Designing a small protein binder for a plant acyl carrier protein

The target was an acyl carrier protein from flowering plants, a small protein that holds growing fatty acid chains during their synthesis.

Target sequence: MAMAAARRALLSHLRVPVLARPAAAAGSVPAARLLSSATEEGSKGSFLDKGEVADRIVSVVKNFQKVEPSKVTPNAHFQKDLGLDSLDTVEIVMAFEEEFGFEIPDNEAEKIDSIKTAVDFVASHPQAK

Starting binder, 63 residues: SEKLRKELIAKIESKLPIVSGPDAEIIKKYSNEFKAGKLTPKQILRAFYANGLDDFIKLLSSQ

Predicted structure:
């Protein structure tokens, strides 16, 4: 708290009670807003927030041993951009099932070929946890 | 896709001769079911993991 202590009077001015709090308010939602404005980032009929899904999918993919983490972008294609072969893509889908706690139907698993496709699928799936 | 399926079949068949003993018989069983269309790629990998065939899966990934 060394820096904060030097500016303790400033803390009372900088602490906007409705702002910057943990709620991913690290700049994604200006604090002027507050809790009554819990924005919907996805359908709330039991679906996960799409931003949360994206973050978790990126983390799973970055942890895959063959993947260069710096190449993991929101639209990265598993084979074309990340250099994964067909077997790797199956294993990554299995890792998504473990992360989100549901089984992905085989016909849908074949369509998941990129970060974006995986995010869209999981975010639209009400059983994802 | 059919490309993934054919690719995985080719990998399994090319590496199967390296395996001996009970593991080879298990791999043959699931490989035949996979070729017959009774298993998806995910299902055959799950079957391999369930039977302790992690080393064979690693072998399939080596090119």
């Amino acid at each position: 708290m060394a820096m904060a202590a030097a500016r303790r009077a400033l803390l009372s001015h900088l602490r906007v009670p409705v702002l910057a709090r943990p709620a991913a308010a690290a700049g994604s939602v200006p604090a002027a807003r507050l809790l009554s404005s819990a924005t919907e980032e996805g359908s709330k009929g039991s679906f996960l927030d799409k931003g949360e899904v994206a973050d978790r999918i990126v983390s799973v993919v970055k942890n895959f041993q063959k993947v260069e983490p710096s190449k993991v972008t929101p639209n990265a294609h598993f084979q074309k951009d990340l250099g994964l072969d067909s077997l790797d893509t199956v294993e990554i889908v299995m890792a998504f099932e473990e992360e989100f706690g549901f089984e992905i139907p085989d016909n849908e698993a074949e369509k998941i070929d990129s970060i974006k496709t995986a995010v869209d699928f999981v975010a639209s799936h009400p059983q994802a946890k | 896709s059919e490309k993934l399926r054919k690719e995985l079949i080719a990998k399994i068949e090319s590496k199967l001769p390296i395996v001996s003993g009970p593991d080879a018989e298990i791999i043959k069983k699931y490989s035949n079911e996979f070729k017959a269309g009774k298993l998806t790629p995910k299902q055959i990998l799950r079957a391999f993991y369930a039977n302790g065939l992690d080393d064979f899966i690693k072998l399939l990934s080596s090119q």

The site was a largely helical face of the target, where Leu87, Val90 and Met94 lay among acidic residues, including Asp85, Glu91, Glu97 and Asp106. The binder approached it mainly with helices 1 and 3. All structures here were computed, so every binding effect is a prediction rather than a measurement.

Each candidate was built from the best design so far, the incumbent, and compared with it. Substitutions always refer to the binder, and came in groups whose individual effects could not be separated.

The first candidate combined Leu4Ala, Thr40Ser and Ser61Met. Leu4 had packed against target Ser86 and Val90, Thr40 had hydrogen-bonded to target Asp106, and Ser61 had only grazed the target. Carrying these substitutions, the binder was predicted to attach more firmly, and it became the incumbent. In a shifted pose, Ala4 gave up packing and Ser40 kept the hydrogen bond. Met61 lay against target Phe64, Leu87, Asp88 and Glu91, with a backbone hydrogen bond to Lys66. Its long, flexible side chain probably filled space that serine could not reach.

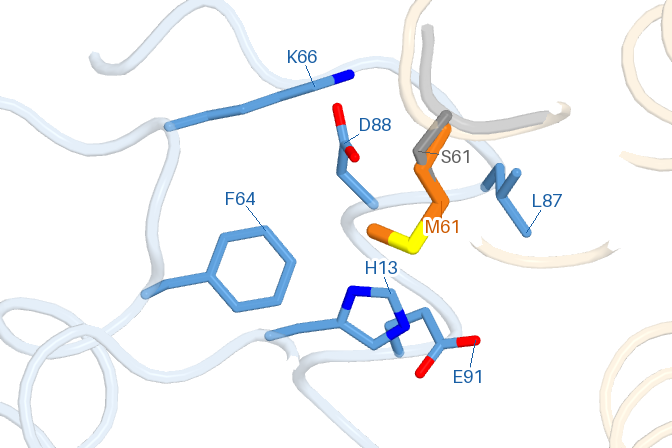
Ser61Met near target Phe64, Lys66, Leu87, Asp88 and Glu91, with the old binder laid onto the new pose (old side chain gray, new orange, target residues blue). Throughout, dashed lines are the polar contacts of just the one model drawn; only those that persist from model to model count as bonds in the text.

Next came Glu7Lys, Gln43Leu and Tyr49Phe. Glu7 had hydrogen-bonded to target Ser86, Gln43 had no steady partner, and Tyr49 had packed on target Met94 while hydrogen-bonding to Glu91 and His13. Against the incumbent, predicted binding was far weaker. No reliable pose emerged. Phenylalanine lacks the hydroxyl behind those tyrosine bonds, though the charge reversal at position 7 may also have mattered.

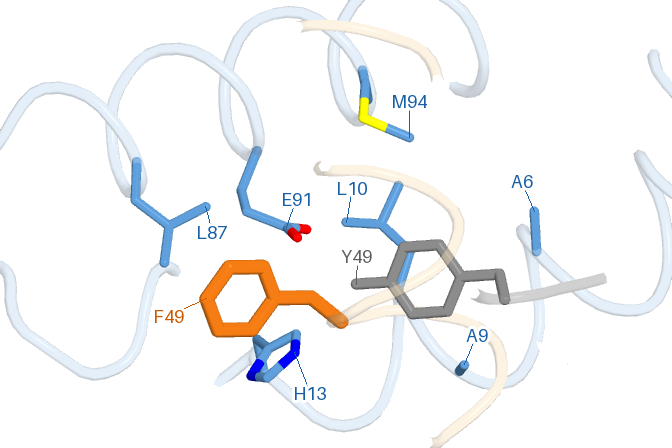
Tyr49Phe, laid onto the earlier pose, near target His13, Glu91 and Met94.

Another candidate joined Leu8Met, Leu45Arg, Tyr49Phe and Leu60Phe. Leu8 and Leu60 had brushed target Leu87, while Leu45, a helical turn from Tyr49, had rested on target Leu87, Val90, Glu91 and Met94. The expected effect on affinity was severely detrimental, and the binder could not be placed with confidence. Besides losing the hydroxyl again, it would have pressed a charged arginine onto a mostly nonpolar patch.

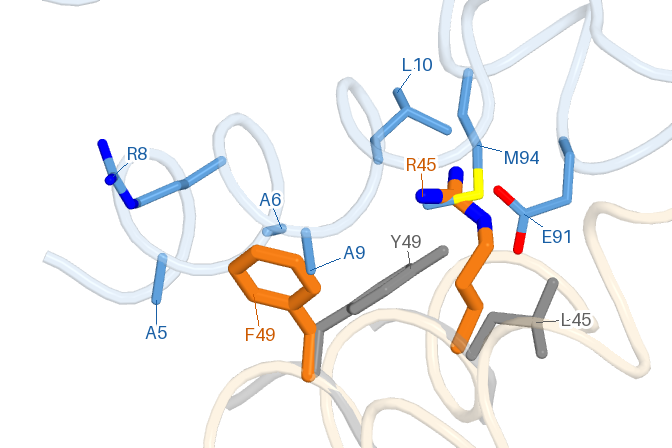
Tyr49Phe and Leu45Arg, laid onto the earlier pose, near target Glu91 and Met94.

Ser1Asp and Lys42Glu were then tried with Tyr49Phe. The backbone of Ser1 had bonded to target Glu110. Lys42 had formed salt bridges with target Glu97 and Asp106 and a hydrogen bond to the Ile104 backbone. For this variant, binding was expected to be much weaker than the incumbent's, with no dependable pose. Glutamate at position 42 would face like charges, a plausible cause, although Tyr49Phe was again present.

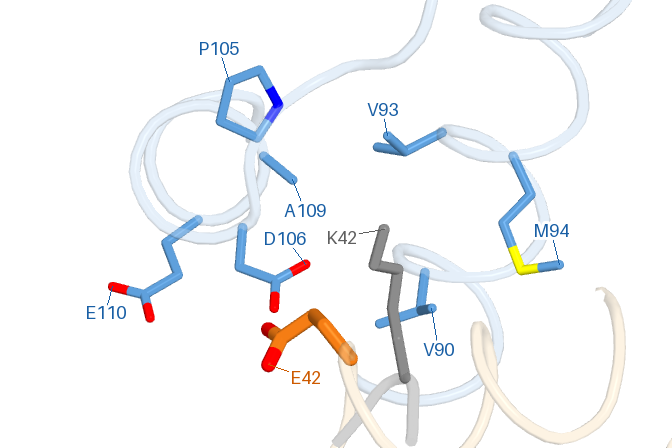
Lys42Glu near target Val90, Met94 and Asp106.

Leu8Pro, Pro41Ser, Leu45Tyr and Ala50Leu followed. Leu8 had grazed target Leu87, Pro41 and Leu45 had both packed on target Val90, and Ala50 had no steady contact. The variant was predicted to lose much of its affinity, and its placement was uncertain. Proline may have disrupted helix 1, and tyrosine may have been too bulky for the leucine's place.

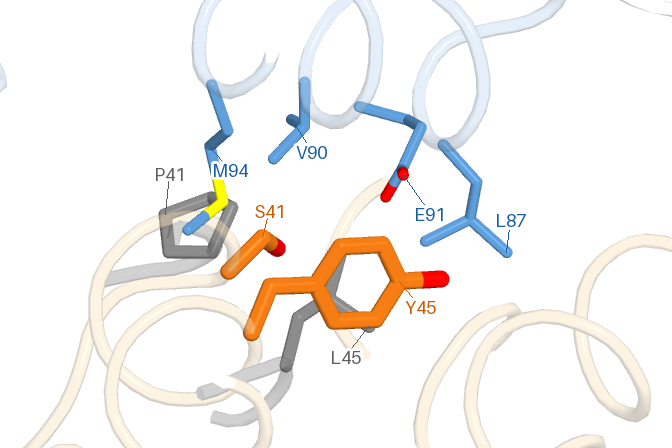
Leu45Tyr and Pro41Ser near target Leu87, Val90, Glu91 and Met94.

The next set was Lys11Trp, Arg46Tyr, Ile57His and Lys58Gln. Lys11 had paired with target Asp85, and Arg46 with target Glu97 and Glu103, while Ile57 and Lys58 had scarcely met the target. With these substitutions, the binder was predicted to attach far less firmly. No convincing complex formed, perhaps because neutral aromatic rings could not replace the salt bridges.

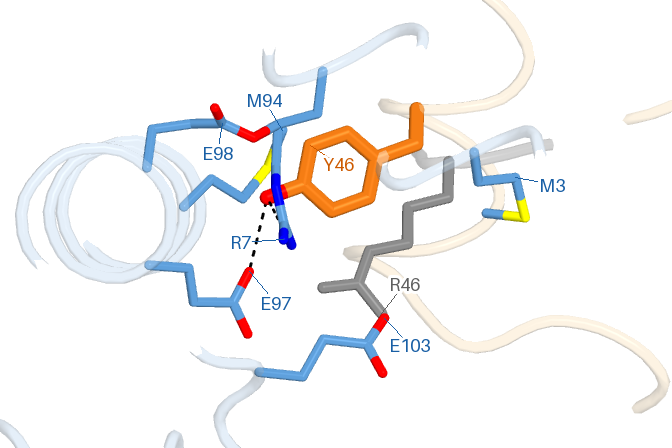
Arg46Tyr near target Met94, Glu97 and Glu103.

Lys42Arg, Ile57Val and Lys58Arg altered the lysine between target Glu97 and Asp106, along with the same peripheral pair. Relative to the incumbent, modelled binding was weaker. Arg42 kept the salt bridges but packed on target Val93 instead of Val90. Elsewhere, binder Lys11 lost target Asp85, Glu7 lost its bond to Ser86, and Leu45 left Val90. The larger charged group may have unsettled the fit.

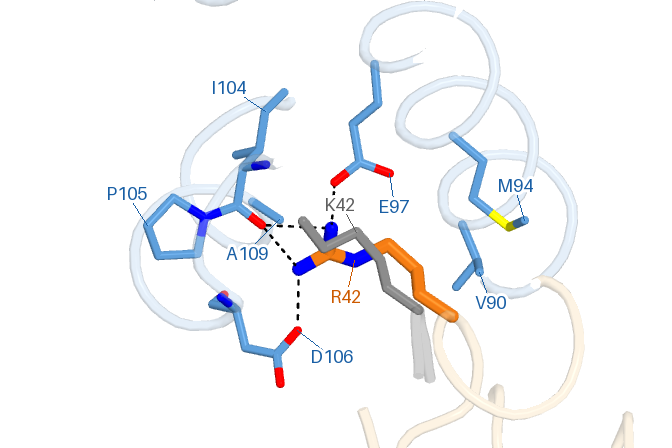
Lys42Arg near target Val90, Glu97, Ile104 and Asp106.

Ala4Leu, Glu7Gly and Lys11Glu all fell in helix 1. Ala4 had grazed target Ser86, Glu7 had bonded to it, and Lys11 had engaged target Asp85 and Leu87. The predicted effect on affinity was detrimental. Leu4 packed on Ser86 and binder Gln63 found Asp85, but Gly7 and Glu11 made no steady contacts. Those gains apparently could not offset the lost hydrogen bonding and salt bridge.

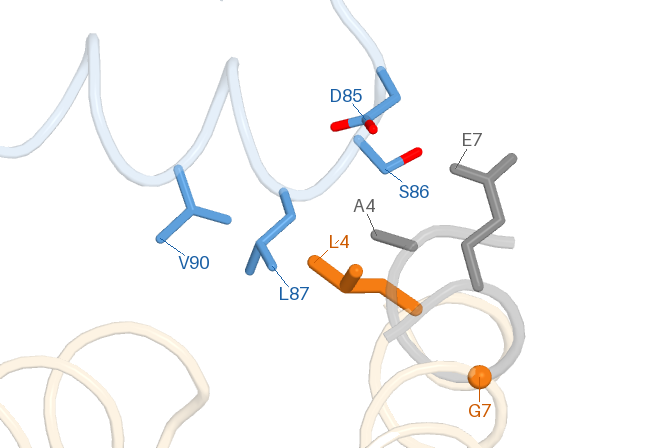
Ala4Leu and Glu7Gly near target Asp85, Ser86, Leu87 and Val90.

Then came Lys3Ala, Lys11Arg, Lys38Ile and Arg46Lys. Lys3 had hydrogen-bonded to target Gln79, Lys38 had no steady partner, and Lys11 and Arg46 had held their salt bridges. For this variant, binding was expected to be stronger, and it replaced the incumbent. Arg11 and Lys46 preserved the bridges, and Lys46 added packing on target Met94. The pose shifted, settling binder Ala4 onto target Ser86 and Glu7 onto Leu87, while Glu7 lost its bond to Ser86, Pro41 eased off Val90 and Leu45 left Leu87. Keeping the charges while changing their shapes may have allowed a better fit.

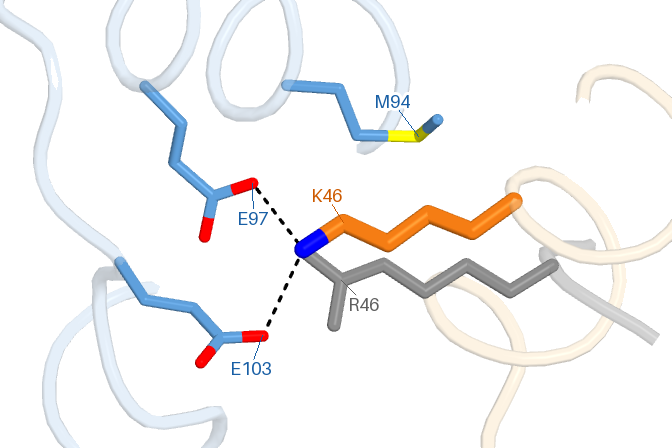
Arg46Lys near target Met94, Glu97 and Glu103.

Lys42Arg returned alongside Leu45Ile and Ile57Ser. Lys42 and Leu45 had both lain on target Met94, and Ile57 had brushed target Glu91. The variant was predicted to lose affinity heavily. Arg42 kept its bridges and Ile45 still touched Met94, but the pose moved and binder Tyr49 lost both Glu91 and Met94. Even conservative changes seemed able to dislodge a neighbor on helix 3.

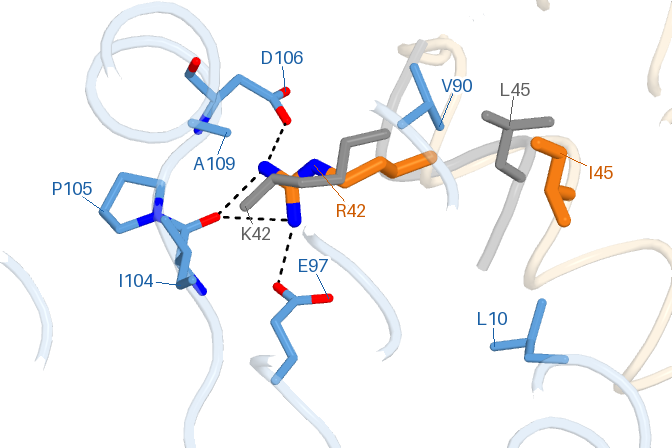
Lys42Arg and Leu45Ile near target Val90, Glu97 and Asp106.

Ser14Arg, Phe34Leu and Ala47Lys replaced residues with no steady target contact. Carrying them, the binder was predicted to attach more firmly, making it the new incumbent. The new residues also stayed off the target, so contacts did not explain the gain. Added positive charge near an acidic surface was one possibility.

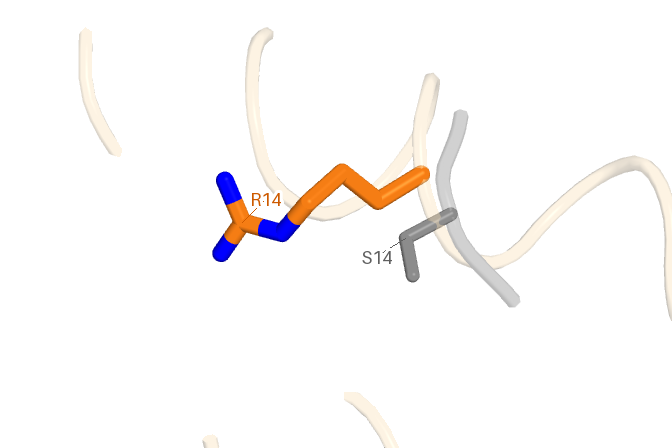
Ser14Arg, with no target residue close enough to draw.

Val19Ala, Lys28Arg and Ser31Thr likewise changed residues away from the interface. Compared with the incumbent, computed binding was weaker. None gained a target contact, and the cause remained unclear.

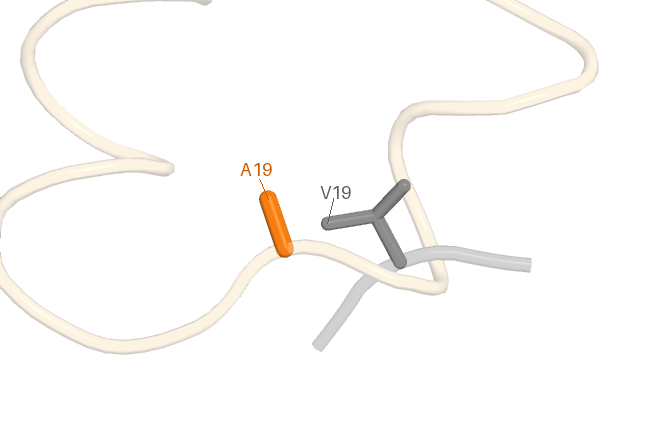
Val19Ala, with no target residue close enough to draw.

The following candidate carried Ala3Val, Pro22Arg and Ile57Val. Ala3 had grazed target Ser86, Ile57 had grazed target Glu91, and Pro22 had no steady partner. The expected effect on affinity was beneficial, and this became the incumbent. Contacts were essentially unchanged and offered no explanation. Ile57Val had also appeared in a weaker candidate, showing how little a group's result says about one member.

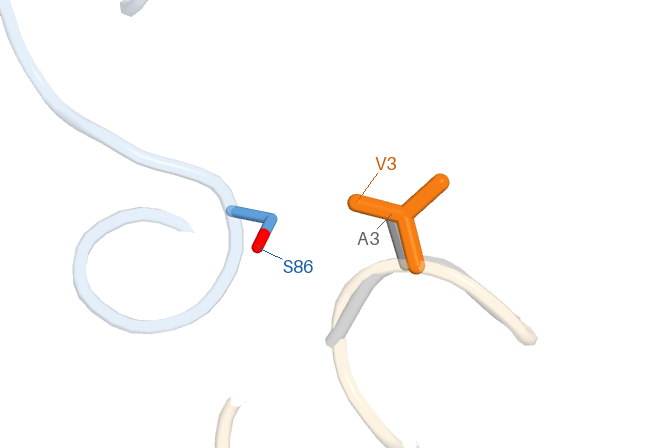
Ala3Val beside target Ser86, with the old binder laid onto the new pose.

Ala4Phe, Ser40Lys and Leu45His came next. Ala4 had packed on target Ser86, Ser40 had bonded to target Asp106, and Leu45 had covered target Glu91 and Met94. For this variant, binding was expected to be far weaker than the incumbent's. No trustworthy pose was found. Larger residues at positions 4 and 40 may have crowded the interface, and polar histidine probably suited Met94 poorly.

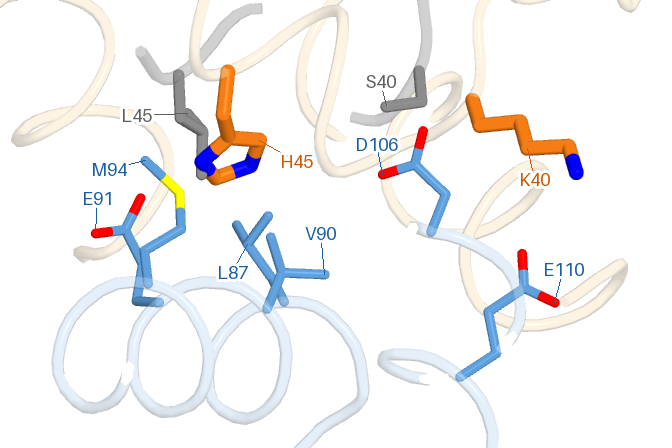
Leu45His and Ser40Lys near target Glu91, Met94 and Asp106.

Val3Ser, Glu7Pro and Met61Gln were tried together. Val3 had skimmed target Ser86, while Glu7 and Met61 had both packed on target Leu87. The variant was predicted to suffer a large loss of affinity. Pro7 only grazed Ser86, and Gln61 traded methionine's packing for a hydrogen bond to target Glu91. Binder Glu2 also came close to the like-charged target Glu110. Uncovering Leu87 and putting proline into a helix were both likely costs.

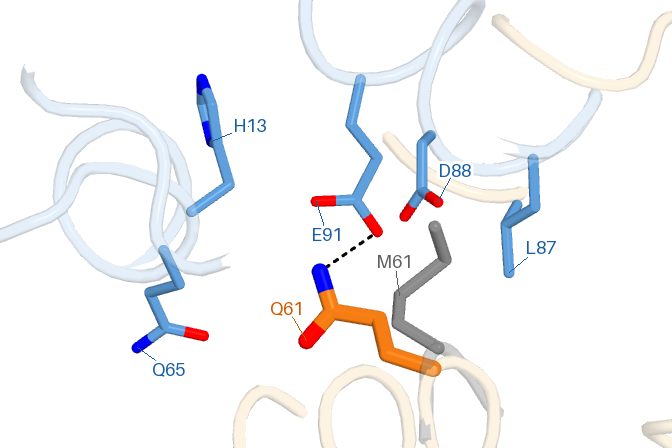
Met61Gln near target Leu87, Asp88 and Glu91.

Another set comprised Glu7Asp, Arg11Asn, Pro41Arg and Lys46Gly. Glu7 and Arg11 had lain on target Leu87, Arg11 and Lys46 had formed salt bridges, and Pro41 had brushed target Val90. So altered, the binder was predicted to attach much less firmly. In a shifted pose, Arg41 bonded to target Ser86, but Asp7 and Asn11 lost contact and Gly46 hardly reached Met94. The shorter side chains evidently gave up both reach and charge pairing.

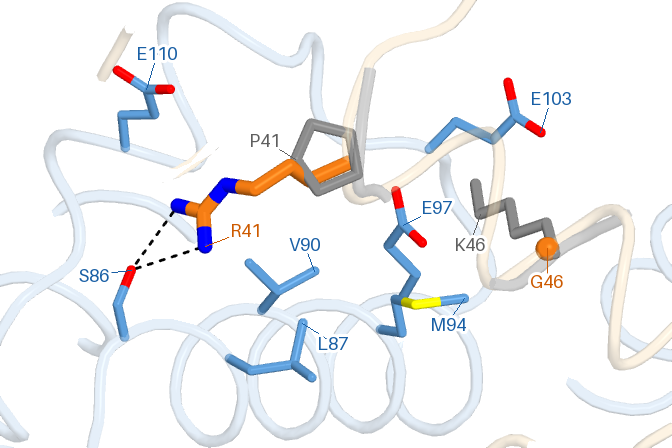
Lys46Gly and Pro41Arg near target Ser86, Met94, Glu97 and Glu103.

Arg11Met, Ser40Gly, Lys42Glu and Leu45Tyr replaced residues that had engaged target Asp85, Asp106, Glu97 and Met94, respectively. Against the incumbent, predicted binding was far weaker, and the pose was unresolved. Lys42Glu had now fared badly without Tyr49Phe, consistent with charge repulsion, although each of its companions here could have contributed.

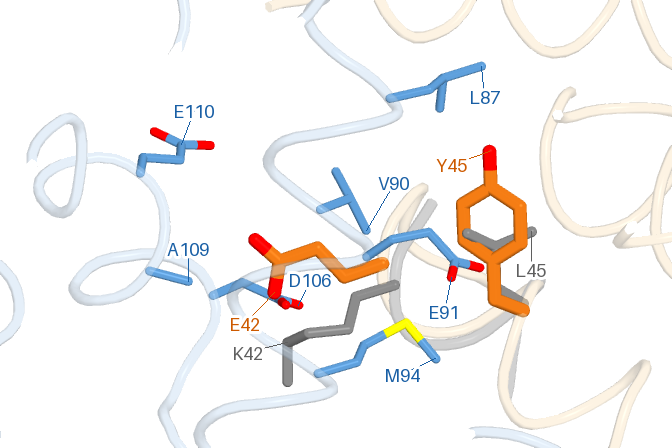
Lys42Glu and Leu45Tyr, laid onto the earlier pose, near target Val90, Met94 and Asp106.

Leu45Ile, Tyr49Trp and Met61Leu changed residues that had all touched target Glu91. The computed effect on affinity was strongly detrimental. Ile45 and Trp49 kept target Met94, but the tyrosine's hydrogen bond was gone. Leu61 retained Glu91 and gained a backbone bond to target His13, while losing Lys66, Leu87 and Asp88. Hydrophobicity alone apparently could not stand in for shape and a well-placed hydroxyl.

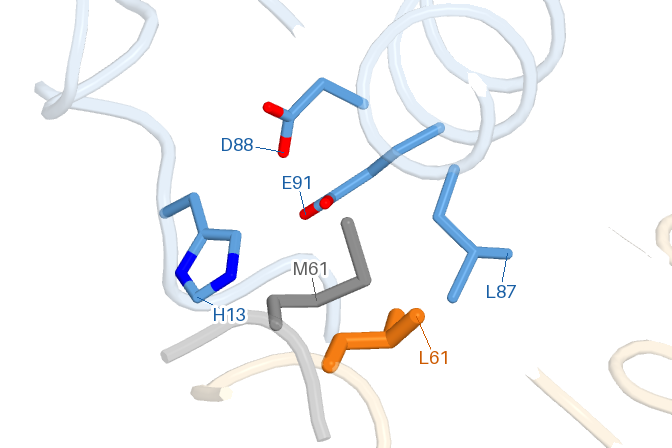
Met61Leu near target His13, Leu87, Asp88 and Glu91.

Arg11Met was also combined with Lys42His and Lys58Tyr. Arg11 had paired with target Asp85, Lys42 with target Glu97 and Asp106, and Lys58 with nothing steadily. For this variant, binding was expected to be much weaker than the incumbent's, and no pose was credible. Neutral methionine and short, mostly uncharged histidine probably could not sustain the salt bridges.

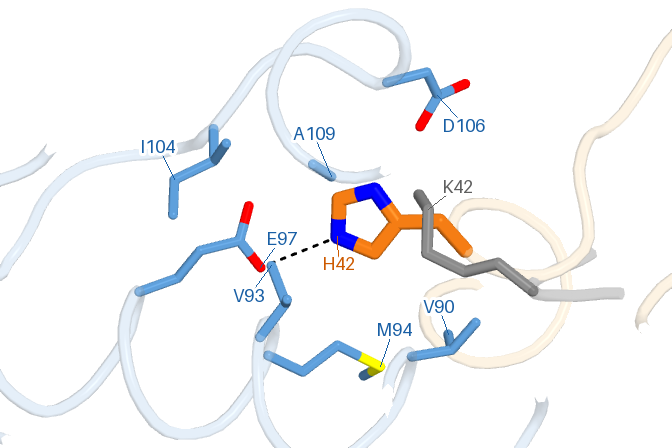
Lys42His near target Glu97, Ile104 and Asp106.

The best design overall was therefore the candidate that added Ala3Val, Pro22Arg and Ile57Val. It also inherited Leu4Ala, Lys11Arg, Ser14Arg, Phe34Leu, Lys38Ile, Thr40Ser, Arg46Lys, Ala47Lys and Ser61Met. Its interface was modelled with confidence, and it was predicted to bind far better than the starting design.

Final binder: SEVARKELIARIERKLPIVSGRDAEIIKKYSNELKAGILSPKQILKKFYANGLDDFVKLLMSQ

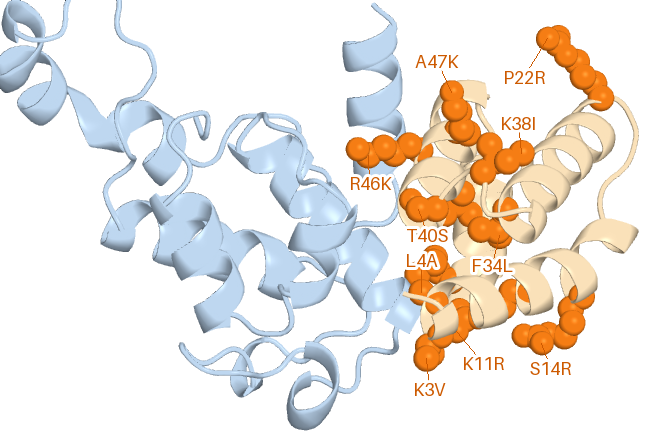
The final complex, with the target pale blue, the binder pale orange and side chains that differ from the start shown as orange spheres.

The predictions favored a binder that covered the target's nonpolar patch and met the surrounding acids with long, positive side chains. That meant lysine at binder position 42 for target Glu97 and Asp106, and lysine or arginine at 11 for Asp85 and at 46 for Glu97 and Glu103. Binder Leu45 and Tyr49 covered target Met94, with the tyrosine hydroxyl bonding to Glu91, while binder Met61, Glu7 and Leu8 lay against target Leu87. Small residues served at the edges, with binder Ala4 on target Ser86 and Ser40 bonded to Asp106.

Although no substitution was tested alone, the predictions argued against removing or reversing those positive charges, putting proline within helix 1, or shortening the side chain at position 7. Every candidate that replaced Lys42, Leu45, Tyr49 or Met61 was predicted to bind less well, even when the replacement was chemically similar.